# Design review: a minibinder against a ThiN domain protein

The target was the thiamine-phosphate synthase ThiN domain-containing protein from Methanocorpusculaceae.

Target sequence: MSAAEQSQVLKALQQAHGKVMNLSRYLQPSGGVSLAYAIKNPRDIKDVAVIRGTGIGFGTDDPLVRVLLTVTRFDPDCRAVGTIRYTEEIAQVVRETIRDVAEYDPGKFPSGIISMDWGIASCCKDGVPLAIISTESKNTEPMIRFLGANPEKVANRMLIISERLTYTDI

Starting binder sequence: SRRSAIARAIVRKLGGTFKTPREQEAAVDLLEDHIEELVPAEELEKMSDEELDKLVDEIAAEFKKFLAQ

Co-folded model of the target and the binder:
């Protein structure tokens, strides 16, 4: 991984995170919106940068990084992921707005193969979706994750959901 | 490697769940990493053919349950 590629990833990630500061507070999870962006052909956590709260950098052992590493195995052009707050209302707007949403219920998988990795992989068996919704389980919080080629595309998708929620209140 | 052979055997038992060669290789790669987390390489090399077949069957059966839901 070159220093130039790392710098480009961090810059794009920082710029996209700046855009999500404009999301409705309703969409923001308690720790703030998080985004991850991988270099081309990532192999492990060192190849993925994440921004969460005030921290940004490569090599963080973060669940969002594991999600992205799993997804990029199915589509190498999918190099970005981000999360927003889960509520059933938000999830329903995502389902109605975003083409190609996959879902899984971690609570319906009874064994050690229930890891987040396999929930995500199961969502990619018909192509990598634009969003993945996972419901609450014993050991996992519910999550709404957006996927895309770069963090700007992910951020723009989040902003679309934010606008839709504003309109549905009218 | 033995880990790769096991991963491919598991994907084969899943019967076309992953439809394209790209998807199948992604599943194989993910299984290789998962198997490495579960069983150290030196222990895997010591397993009998019967033990390996049992491991393959158990993982495939659990994954089939996962996909059926």
């Amino acid at each position: 991984m070159s220093a130039a590629e790392q710098s480009q990833v961090l810059k794009a990630l920082q710029q996209a995170h700046g855009k999500v500061m404009n999301l409705s507070r309703y969409l923001q999870p308690s720790g703030g919106v998080s985004l991850a962006y991988a270099i081309k052909n990532p192999r492990d956590i060192k190849d993925v940068a994440v921004i969460r709260g005030t921290g940004i950098g490569f090599g963080t052992d973060d669940p969002l990084v594991r999600v992205l590493l799993t997804v990029t195995r199915f589509d190498p052009d999918c190099r970005a992921v981000g999360t927003i707050r889960y509520t059933e209302e938000i999830a329903q707007v995502v389902r109605e707005t975003i083409r190609d949403v996959a879902e899984y219920d971690p609570g319906k998988f009874p064994s050690g193969i229930i890891s987040m990795d396999w929930g995500i992989a199961s969502c990619c068996k018909d192509g990598v979706p634009l969003a993945i919704i996972s419901t609450e389980s014993k050991n996992t919080e519910p999550m709404i994750r957006f996927l895309g080629a770069n963090p700007e595309k992910v951020a723009n998708r989040m902003l679309i959901i934010s606008e839709r929620l504003t309109y549905t209140d009218i | 490697s033995r880990r790769s052979a096991i991963a491919r055997a598991i994907v084969r038992k899943l019967g076309g769940t992953f439809k394209t060669p790209r998807e199948q290789e992604a599943a194989v790669d993910l299984l290789e990493d998962h198997i490495e987390e579960l069983v150290p390489a030196e222990e895997l090399e010591k397993m009998s053919d019967e033990e390996l077949d049992k491991l393959v069957d158990e993982i495939a059966a659990e994954f089939k349950k996962f996909l059926a839901q």

All structures, and all judgments of whether binding rose, fell or held steady, were computed rather than measured.

## 1. Phe63Tyr

If the binder took on Phe63Tyr, its engagement with the target was predicted to be preserved. Phe63, in binder helix 4, lay against target Trp118. Tyrosine kept that contact, added a hydrogen bond to the same residue and reached target Ile113. These additions brought no clear benefit, perhaps because burying a hydroxyl costs about as much as its hydrogen bond returns. The starting sequence remained the working design.

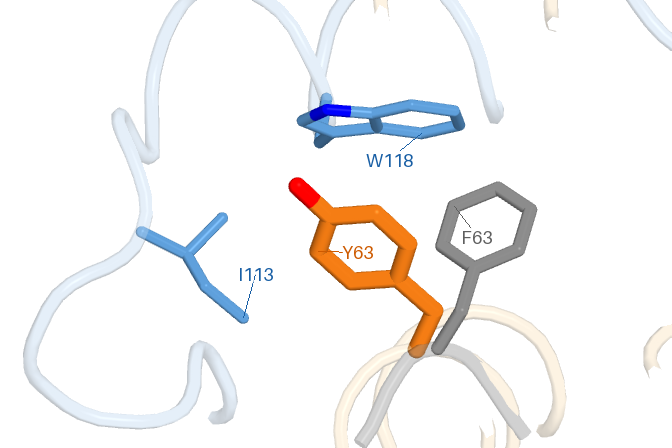
Phe63Tyr, with the old side chain in gray, the new one in orange, and target Ile113 and Trp118 in blue. The close-ups each come from a single predicted structure, whose polar contacts are dashed; the text follows the consensus of the predictions, so the two can differ.

## 2. Leu31Met and Phe63Met

Introducing Leu31Met and Phe63Met gave a large improvement in predicted binding. Binder positions 31, in helix 2, and 63 both touched target Trp118 before and after. Around them, binder Ala27 gained contact with Trp118, Glu23 with target Lys125 and His34 with target Ile114, while binder Phe66 left target Ser122. Flexible methionine may have let the helices settle more closely around the tryptophan, though this variant could not apportion the credit. Both mutations entered the working design.

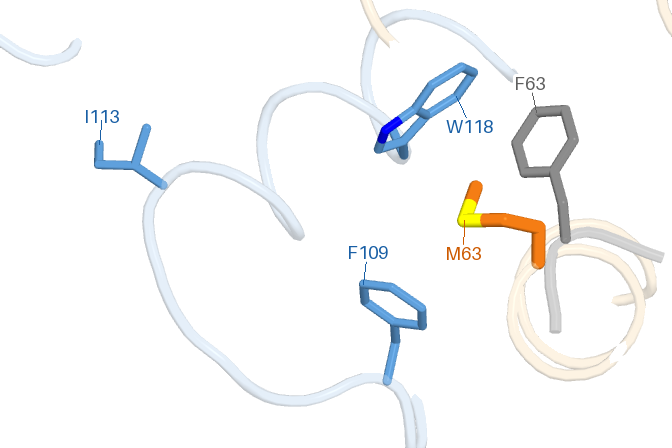
Phe63Met beside target Phe109, Ile113 and Trp118.

## 3. Phe18Val

In the Phe18Val variant, the binder's modelled hold on the target was far weaker. From a binder loop, Phe18 had reached target Phe74, Trp118 and Lys125. With valine, the binder could not be placed reliably, so there were no new contacts to compare. A short, branched side chain probably could not fill the space that the ring had occupied among these residues. Phe18 was retained.

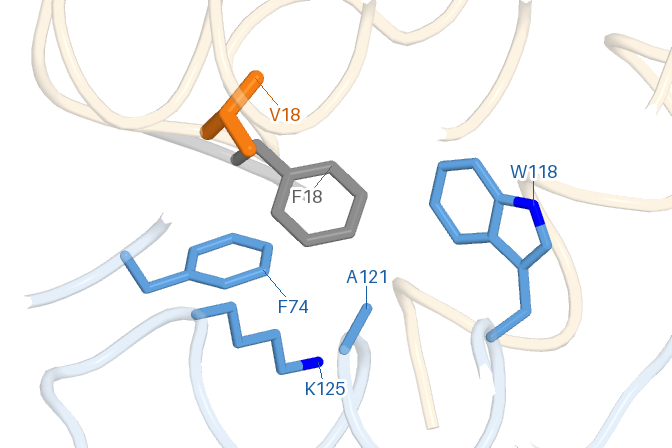
Phe18Val with target Phe74, Trp118, Ala121 and Lys125.

## 4. Leu30Lys and Met63Phe

Predicted affinity for the variant carrying Leu30Lys and Met63Phe went down sharply. Leu30, in binder helix 2, had nestled against target Arg73, Asp117 and Trp118, and binder Met63 against Trp118. The variant had no dependable binding orientation. Lysine would bring a positive charge into a packed site beside an arginine, while Met63Phe undid half of the earlier successful pair. Either could have hurt, and neither was kept.

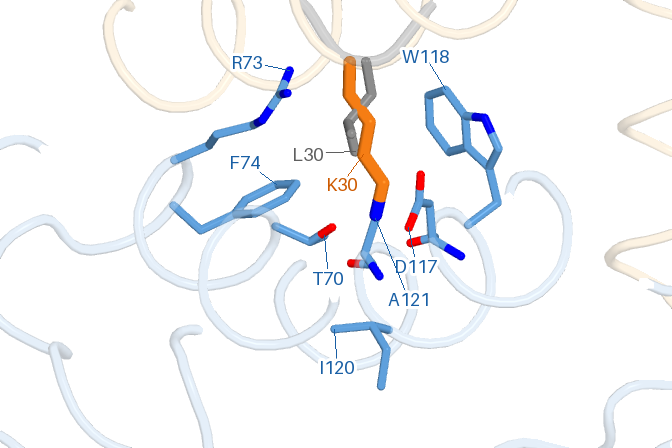
Leu30Lys laid onto the earlier design's pose, among target residues including Arg73, Asp117 and Trp118.

## 5. Thr17Ile and Leu38Phe

Computed against the working design, Thr17Ile with Leu38Phe came out positive for binding. Binder loop residue 17 only grazed target Lys125 in either form, and residue 38, in helix 2, made no lasting target contact. Their own contacts therefore did not explain the gain. The effect may have been indirect: binder Asp29 formed a salt bridge with target Arg73, and binder His34 met target Asp117 and hydrogen-bonded to it. Both mutations were carried forward.

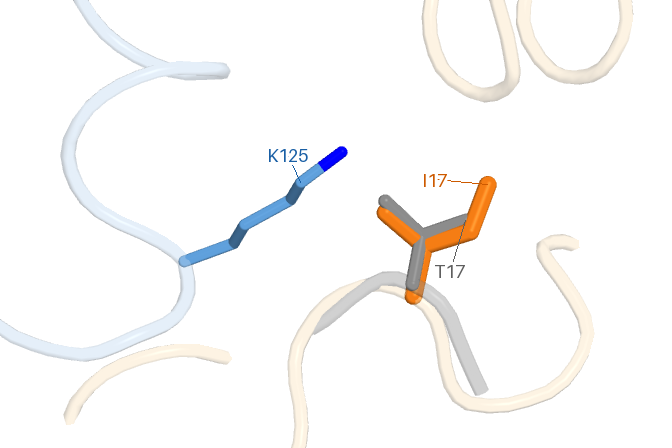
Thr17Ile near target Lys125.

## 6. Leu30Asn and Asp33Glu

If the binder took on Leu30Asn and Asp33Glu, its engagement was expected to be severely impaired. Asn30 still touched target Trp118 and hydrogen-bonded to target Arg73, but lacked leucine's contact with target Asp117. Glu33 kept aspartate's charge yet lost its salt bridge to Arg73, and the bridge from binder Asp29 went too. One new hydrogen bond apparently could not replace nonpolar packing and well-placed charges. The working design was unchanged.

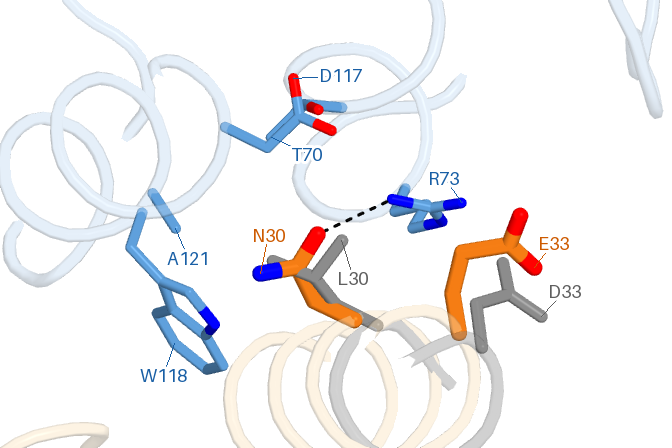
Leu30Asn and Asp33Glu with target Thr70, Arg73, Asp117, Trp118 and Ala121.

## 7. Glu25Arg and Phe66Glu

Introducing Glu25Arg and Phe66Glu brought a steep decline in predicted binding. Binder position 25, in helix 2, had no consistent target partner before or after. Phe66, in helix 4, had rested on target Lys108, Phe109 and Pro110, and glutamate kept only the latter two. The salt bridge from binder Asp29 to target Arg73 also disappeared. A carboxylate against nonpolar rings was a plausible cause, although an indirect effect of Arg25 could not be excluded. Both mutations were dropped.

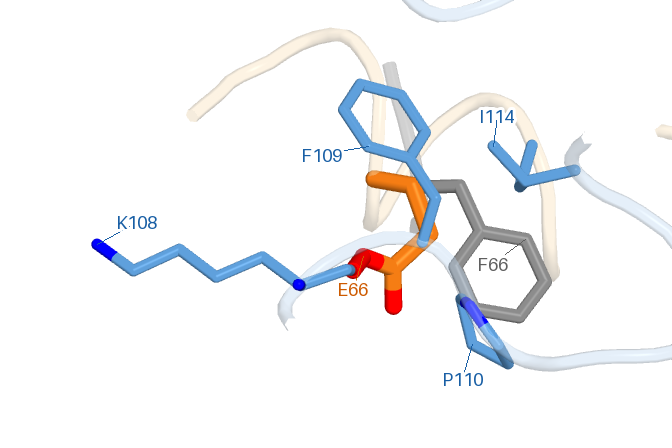
Phe66Glu beside target Lys108, Phe109, Pro110 and Ile114.

## 8. Ala27Met and Phe66Gln

With Ala27Met and Phe66Gln, the binder's predicted hold was much weaker. Met27, in helix 2, added target Phe74 to alanine's contact with target Trp118. Gln66 hydrogen-bonded to Trp118 and the target Lys108 backbone but gave up target Pro110. Elsewhere, binder Leu30 came off Trp118, Glu23 left target Lys125, and Asp29 lost its bridge to target Arg73. Extra bulk at 27 may have displaced helix 2, and losing the ring at 66 may also have cost. Neither mutation was adopted.

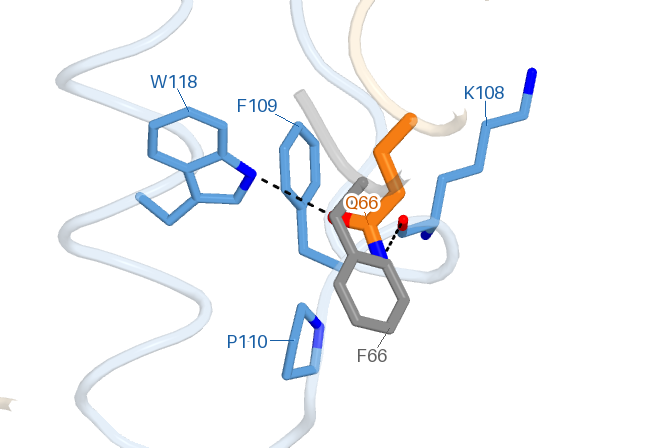
Phe66Gln with target Lys108, Phe109, Pro110 and Trp118.

## 9. Ile17Val and Leu67Arg

Predicted affinity for the Ile17Val and Leu67Arg variant fell a long way. Leu67, in binder helix 4, had sat against target Trp118 and Ser122, its backbone hydrogen-bonded to target Lys125. Arginine lost all of this and merely brushed target Glu103. Binder Asp29 also lost its salt bridge, and binder Phe66 its contact with target Pro110. Closer contact between Val17 and Lys125, and a hydrogen bond from binder Glu37 to the target Ile114 backbone, did not compensate. The arginine looked the likelier cause, and the pair was set aside.

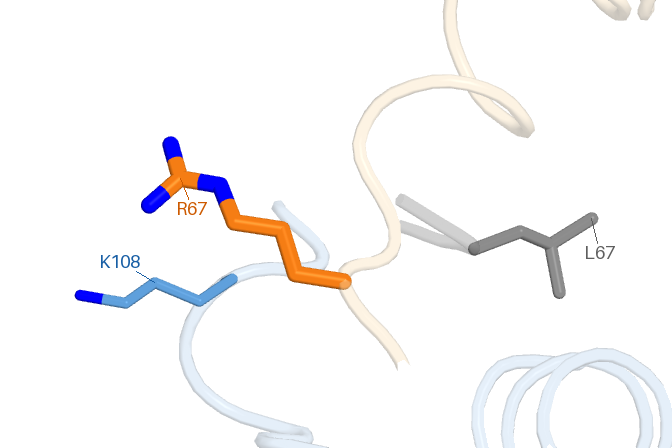
Leu67Arg near target Lys108, with the old binder laid onto the new pose.

## 10. Ile17Trp

Computed against the working design, Ile17Trp was strongly negative for binding. Tryptophan made fuller contact with target Lys125 than isoleucine had. However, binder Lys19 lost its salt bridge to target Asp126, binder Leu67 its backbone hydrogen bond to Lys125, and binder Leu30 its contact with target Arg73. Accommodating the large ring seemed to disturb the fit well beyond the loop. Ile17 stayed.

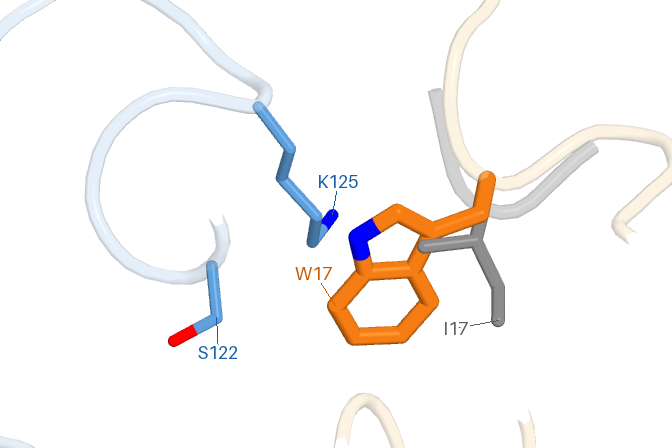
Ile17Trp beside target Ser122 and Lys125.

## 11. Ile17Val

If the binder took on Ile17Val alone, its predicted engagement was preserved. Valine, like isoleucine, only skimmed target Lys125, so trimming a carbon removed little from the interface. This also pointed to Leu67Arg as the source of the loss in variant 9. The working design kept isoleucine.

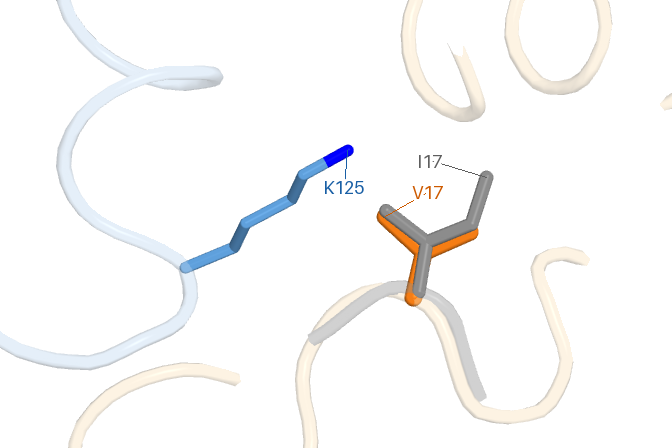
Ile17Val near target Lys125.

## 12. Leu30Ile and Phe66Gln

Introducing Leu30Ile and Phe66Gln produced a large decline in modelled binding. Ile30 kept target Trp118 but exchanged target Arg73 and Asp117 for Phe74, while Gln66 retained only target Phe109. Binder Leu14 gained contact with Trp118, and binder Glu23 slipped off target Lys125. Branching nearer the backbone may have suited site 30 poorly, but Gln66 had also featured in variant 8, so the blame could not be assigned. Neither mutation was kept.

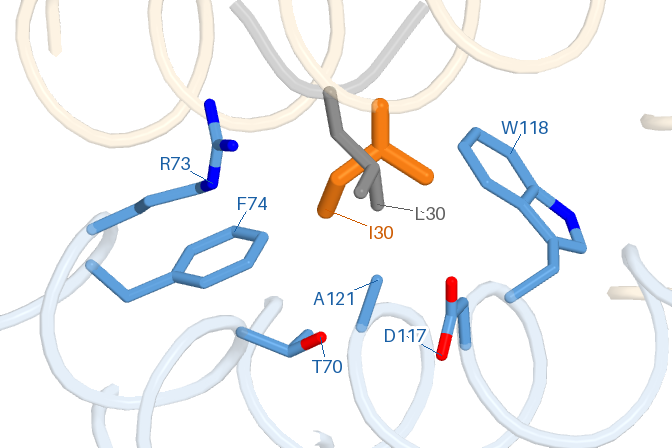
Leu30Ile among target residues including Arg73, Phe74, Asp117 and Trp118.

## 13. Glu23Met and Leu30Val

In the Glu23Met and Leu30Val variant, the binder's computed hold was weaker. Met23, in helix 2, stayed on target Phe74 but lost target Lys125, whose charge had probably suited glutamate. The shorter Val30 touched target Asp117, Trp118 and Ala121 but no longer Arg73. Binder Leu67 also lost its backbone hydrogen bond to Lys125. New packing by binder Ile17, Glu62 and Phe66 did not make up the difference, and the working design stood.

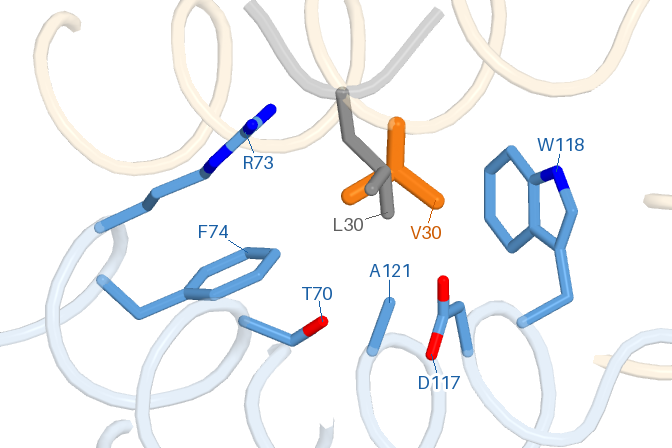
Leu30Val among target residues including Arg73, Asp117, Trp118 and Ala121.

## 14. Ile17Asp and Lys19Glu

Predicted affinity for the Ile17Asp and Lys19Glu variant dropped steeply. Asp17 remained at the fringe of target Lys125, without forming a salt bridge. Binder Lys19 had paired with target Asp126, whereas Glu19 found no stable partner. Two added acids in this loop may have been repelled by Asp126, although their separate effects were unknown. Both were discarded.

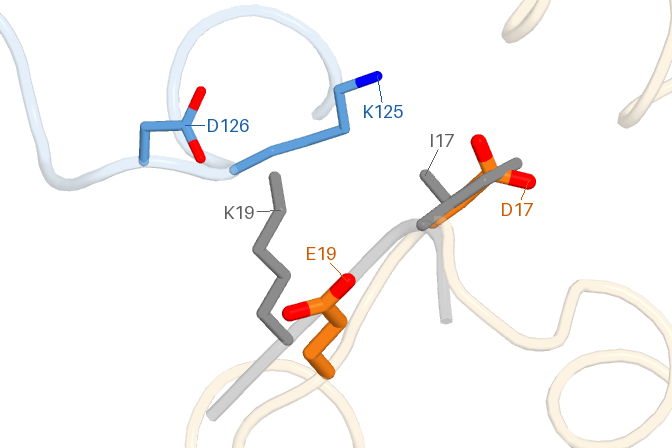
Ile17Asp and Lys19Glu with target Lys125 and Asp126.

## 15. Thr20Gly

Computed against the working design, Thr20Gly was positive for binding. Binder Thr20 had made no persistent target contact, and glycine scarcely reached target Lys125, but the neighbouring loop contacts changed. Binder Ile17 settled against Lys125, and binder Lys19 formed a backbone-to-backbone hydrogen bond with it, while trading its salt bridge to target Asp126 for packing. Glycine's backbone freedom probably let the loop lie closer to the target. The mutation joined the working design.

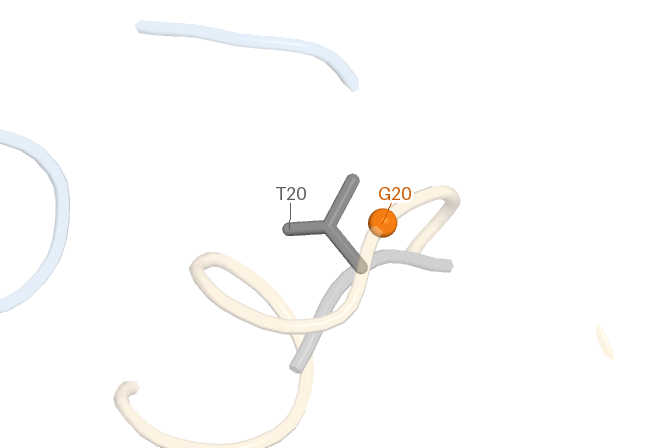
Thr20Gly, with no target residue close enough to be drawn.

## 16. Gln69Val

If the binder took on Gln69Val, its engagement was expected to stay about the same. Gln69, the binder's last residue, had leaned on target Lys108, whereas valine made only glancing contact with target Lys108 and Lys125. The contact at this chain end apparently contributed little. Gln69 was left in place.

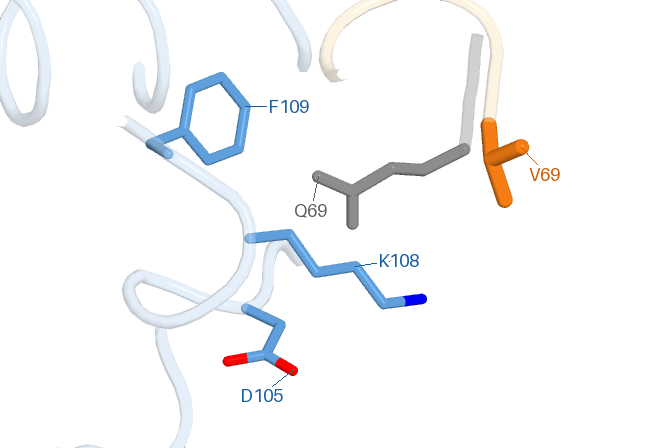
Gln69Val near target Asp105, Lys108 and Phe109.

## 17. Glu23Phe and Leu67Glu

Introducing Glu23Phe and Leu67Glu led to a large fall in predicted binding. Phe23 still touched target Phe74, Lys125 and Asp126, but replaced glutamate's hydrogen bond to the target Gly127 backbone with simple packing. Glu67 lost all of leucine's target contacts, and binder His34 lost a hydrogen bond to target Trp118. Together with variant 9, this suggested that charge of either sign suited position 67 poorly, though Phe23 may have contributed. Neither mutation was retained.

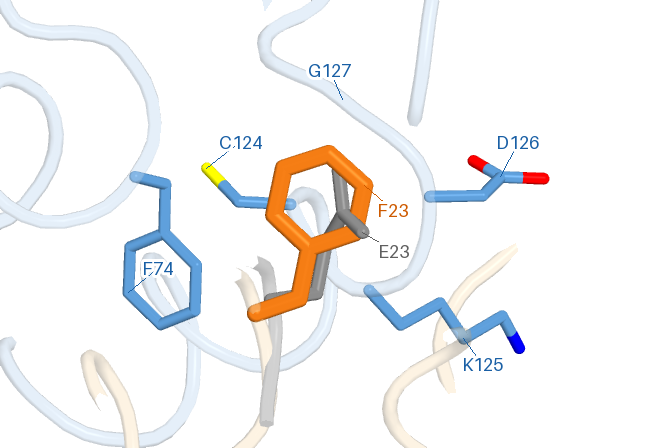
Glu23Phe with target Phe74, Cys124, Lys125, Asp126 and Gly127.

## 18. Met31Leu

In the Met31Leu variant, the binder's predicted hold was essentially unchanged. Both side chains lay against target Trp118. Binder Phe18 lost its contact with that tryptophan and His34 its hydrogen bond to it, while binder Glu37 gained interactions with target Ile113, Ile114 and Trp118. This neutral reversion suggested that Phe63Met had supplied most of the gain in variant 2, although the background had since changed. Met31 stayed.

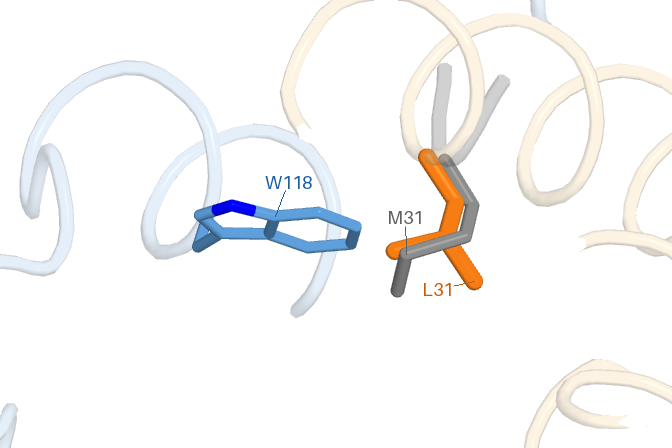
Met31Leu beside target Trp118.

## The resulting design

The best design overall combined Thr17Ile, Thr20Gly, Leu31Met, Leu38Phe and Phe63Met. It was predicted to bind far better than the start, with a confidently modelled interface.

Final binder sequence: SRRSAIARAIVRKLGGIFKGPREQEAAVDLMEDHIEEFVPAEELEKMSDEELDKLVDEIAAEMKKFLAQ

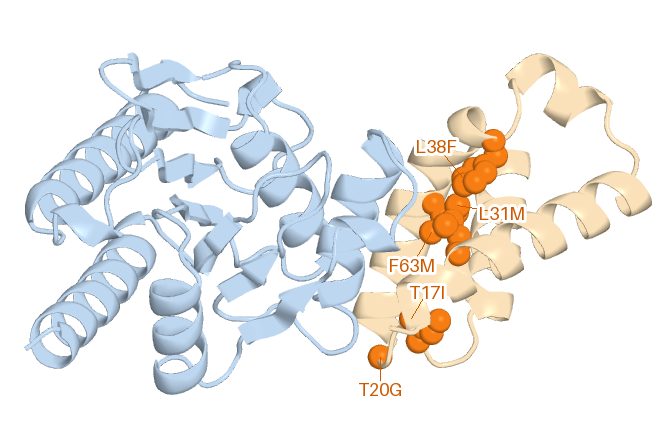
The whole final complex, with the target in pale blue, the binder in pale orange and side chains that differ from the start as orange spheres.

## What this target wants from a binder

The predictions favored a largely nonpolar enclosure for target Trp118, formed by binder Phe18, Ala27, Leu30, Met31, Met63 and Leu67. The clearest evidence supported a large ring over valine at 18 and leucine over a charged residue at 67. Methionine appeared preferable to an aromatic at 63, while 31 accepted methionine or leucine. Every variant that replaced binder Leu30, or put a polar residue in place of Phe66 against target Phe109 and Pro110, fared worse, though each carried a second mutation.

Around this core, the favored models paired binder Asp29 and Asp33 with target Arg73, binder His34 with target Asp117, and binder Glu23 with the target Gly127 backbone. In the binder loop facing target Lys125 and Asp126, they favored isoleucine or valine at 17 and glycine at 20, with lysine retained at 19, though its salt bridge was dispensable.

The predictions argued against tryptophan at 17, paired acids at 17 and 19, and charged or polar side chains at 30, 66 and 67. A new local contact was a poor guide on its own, since several variants gained one while losing others across the interface.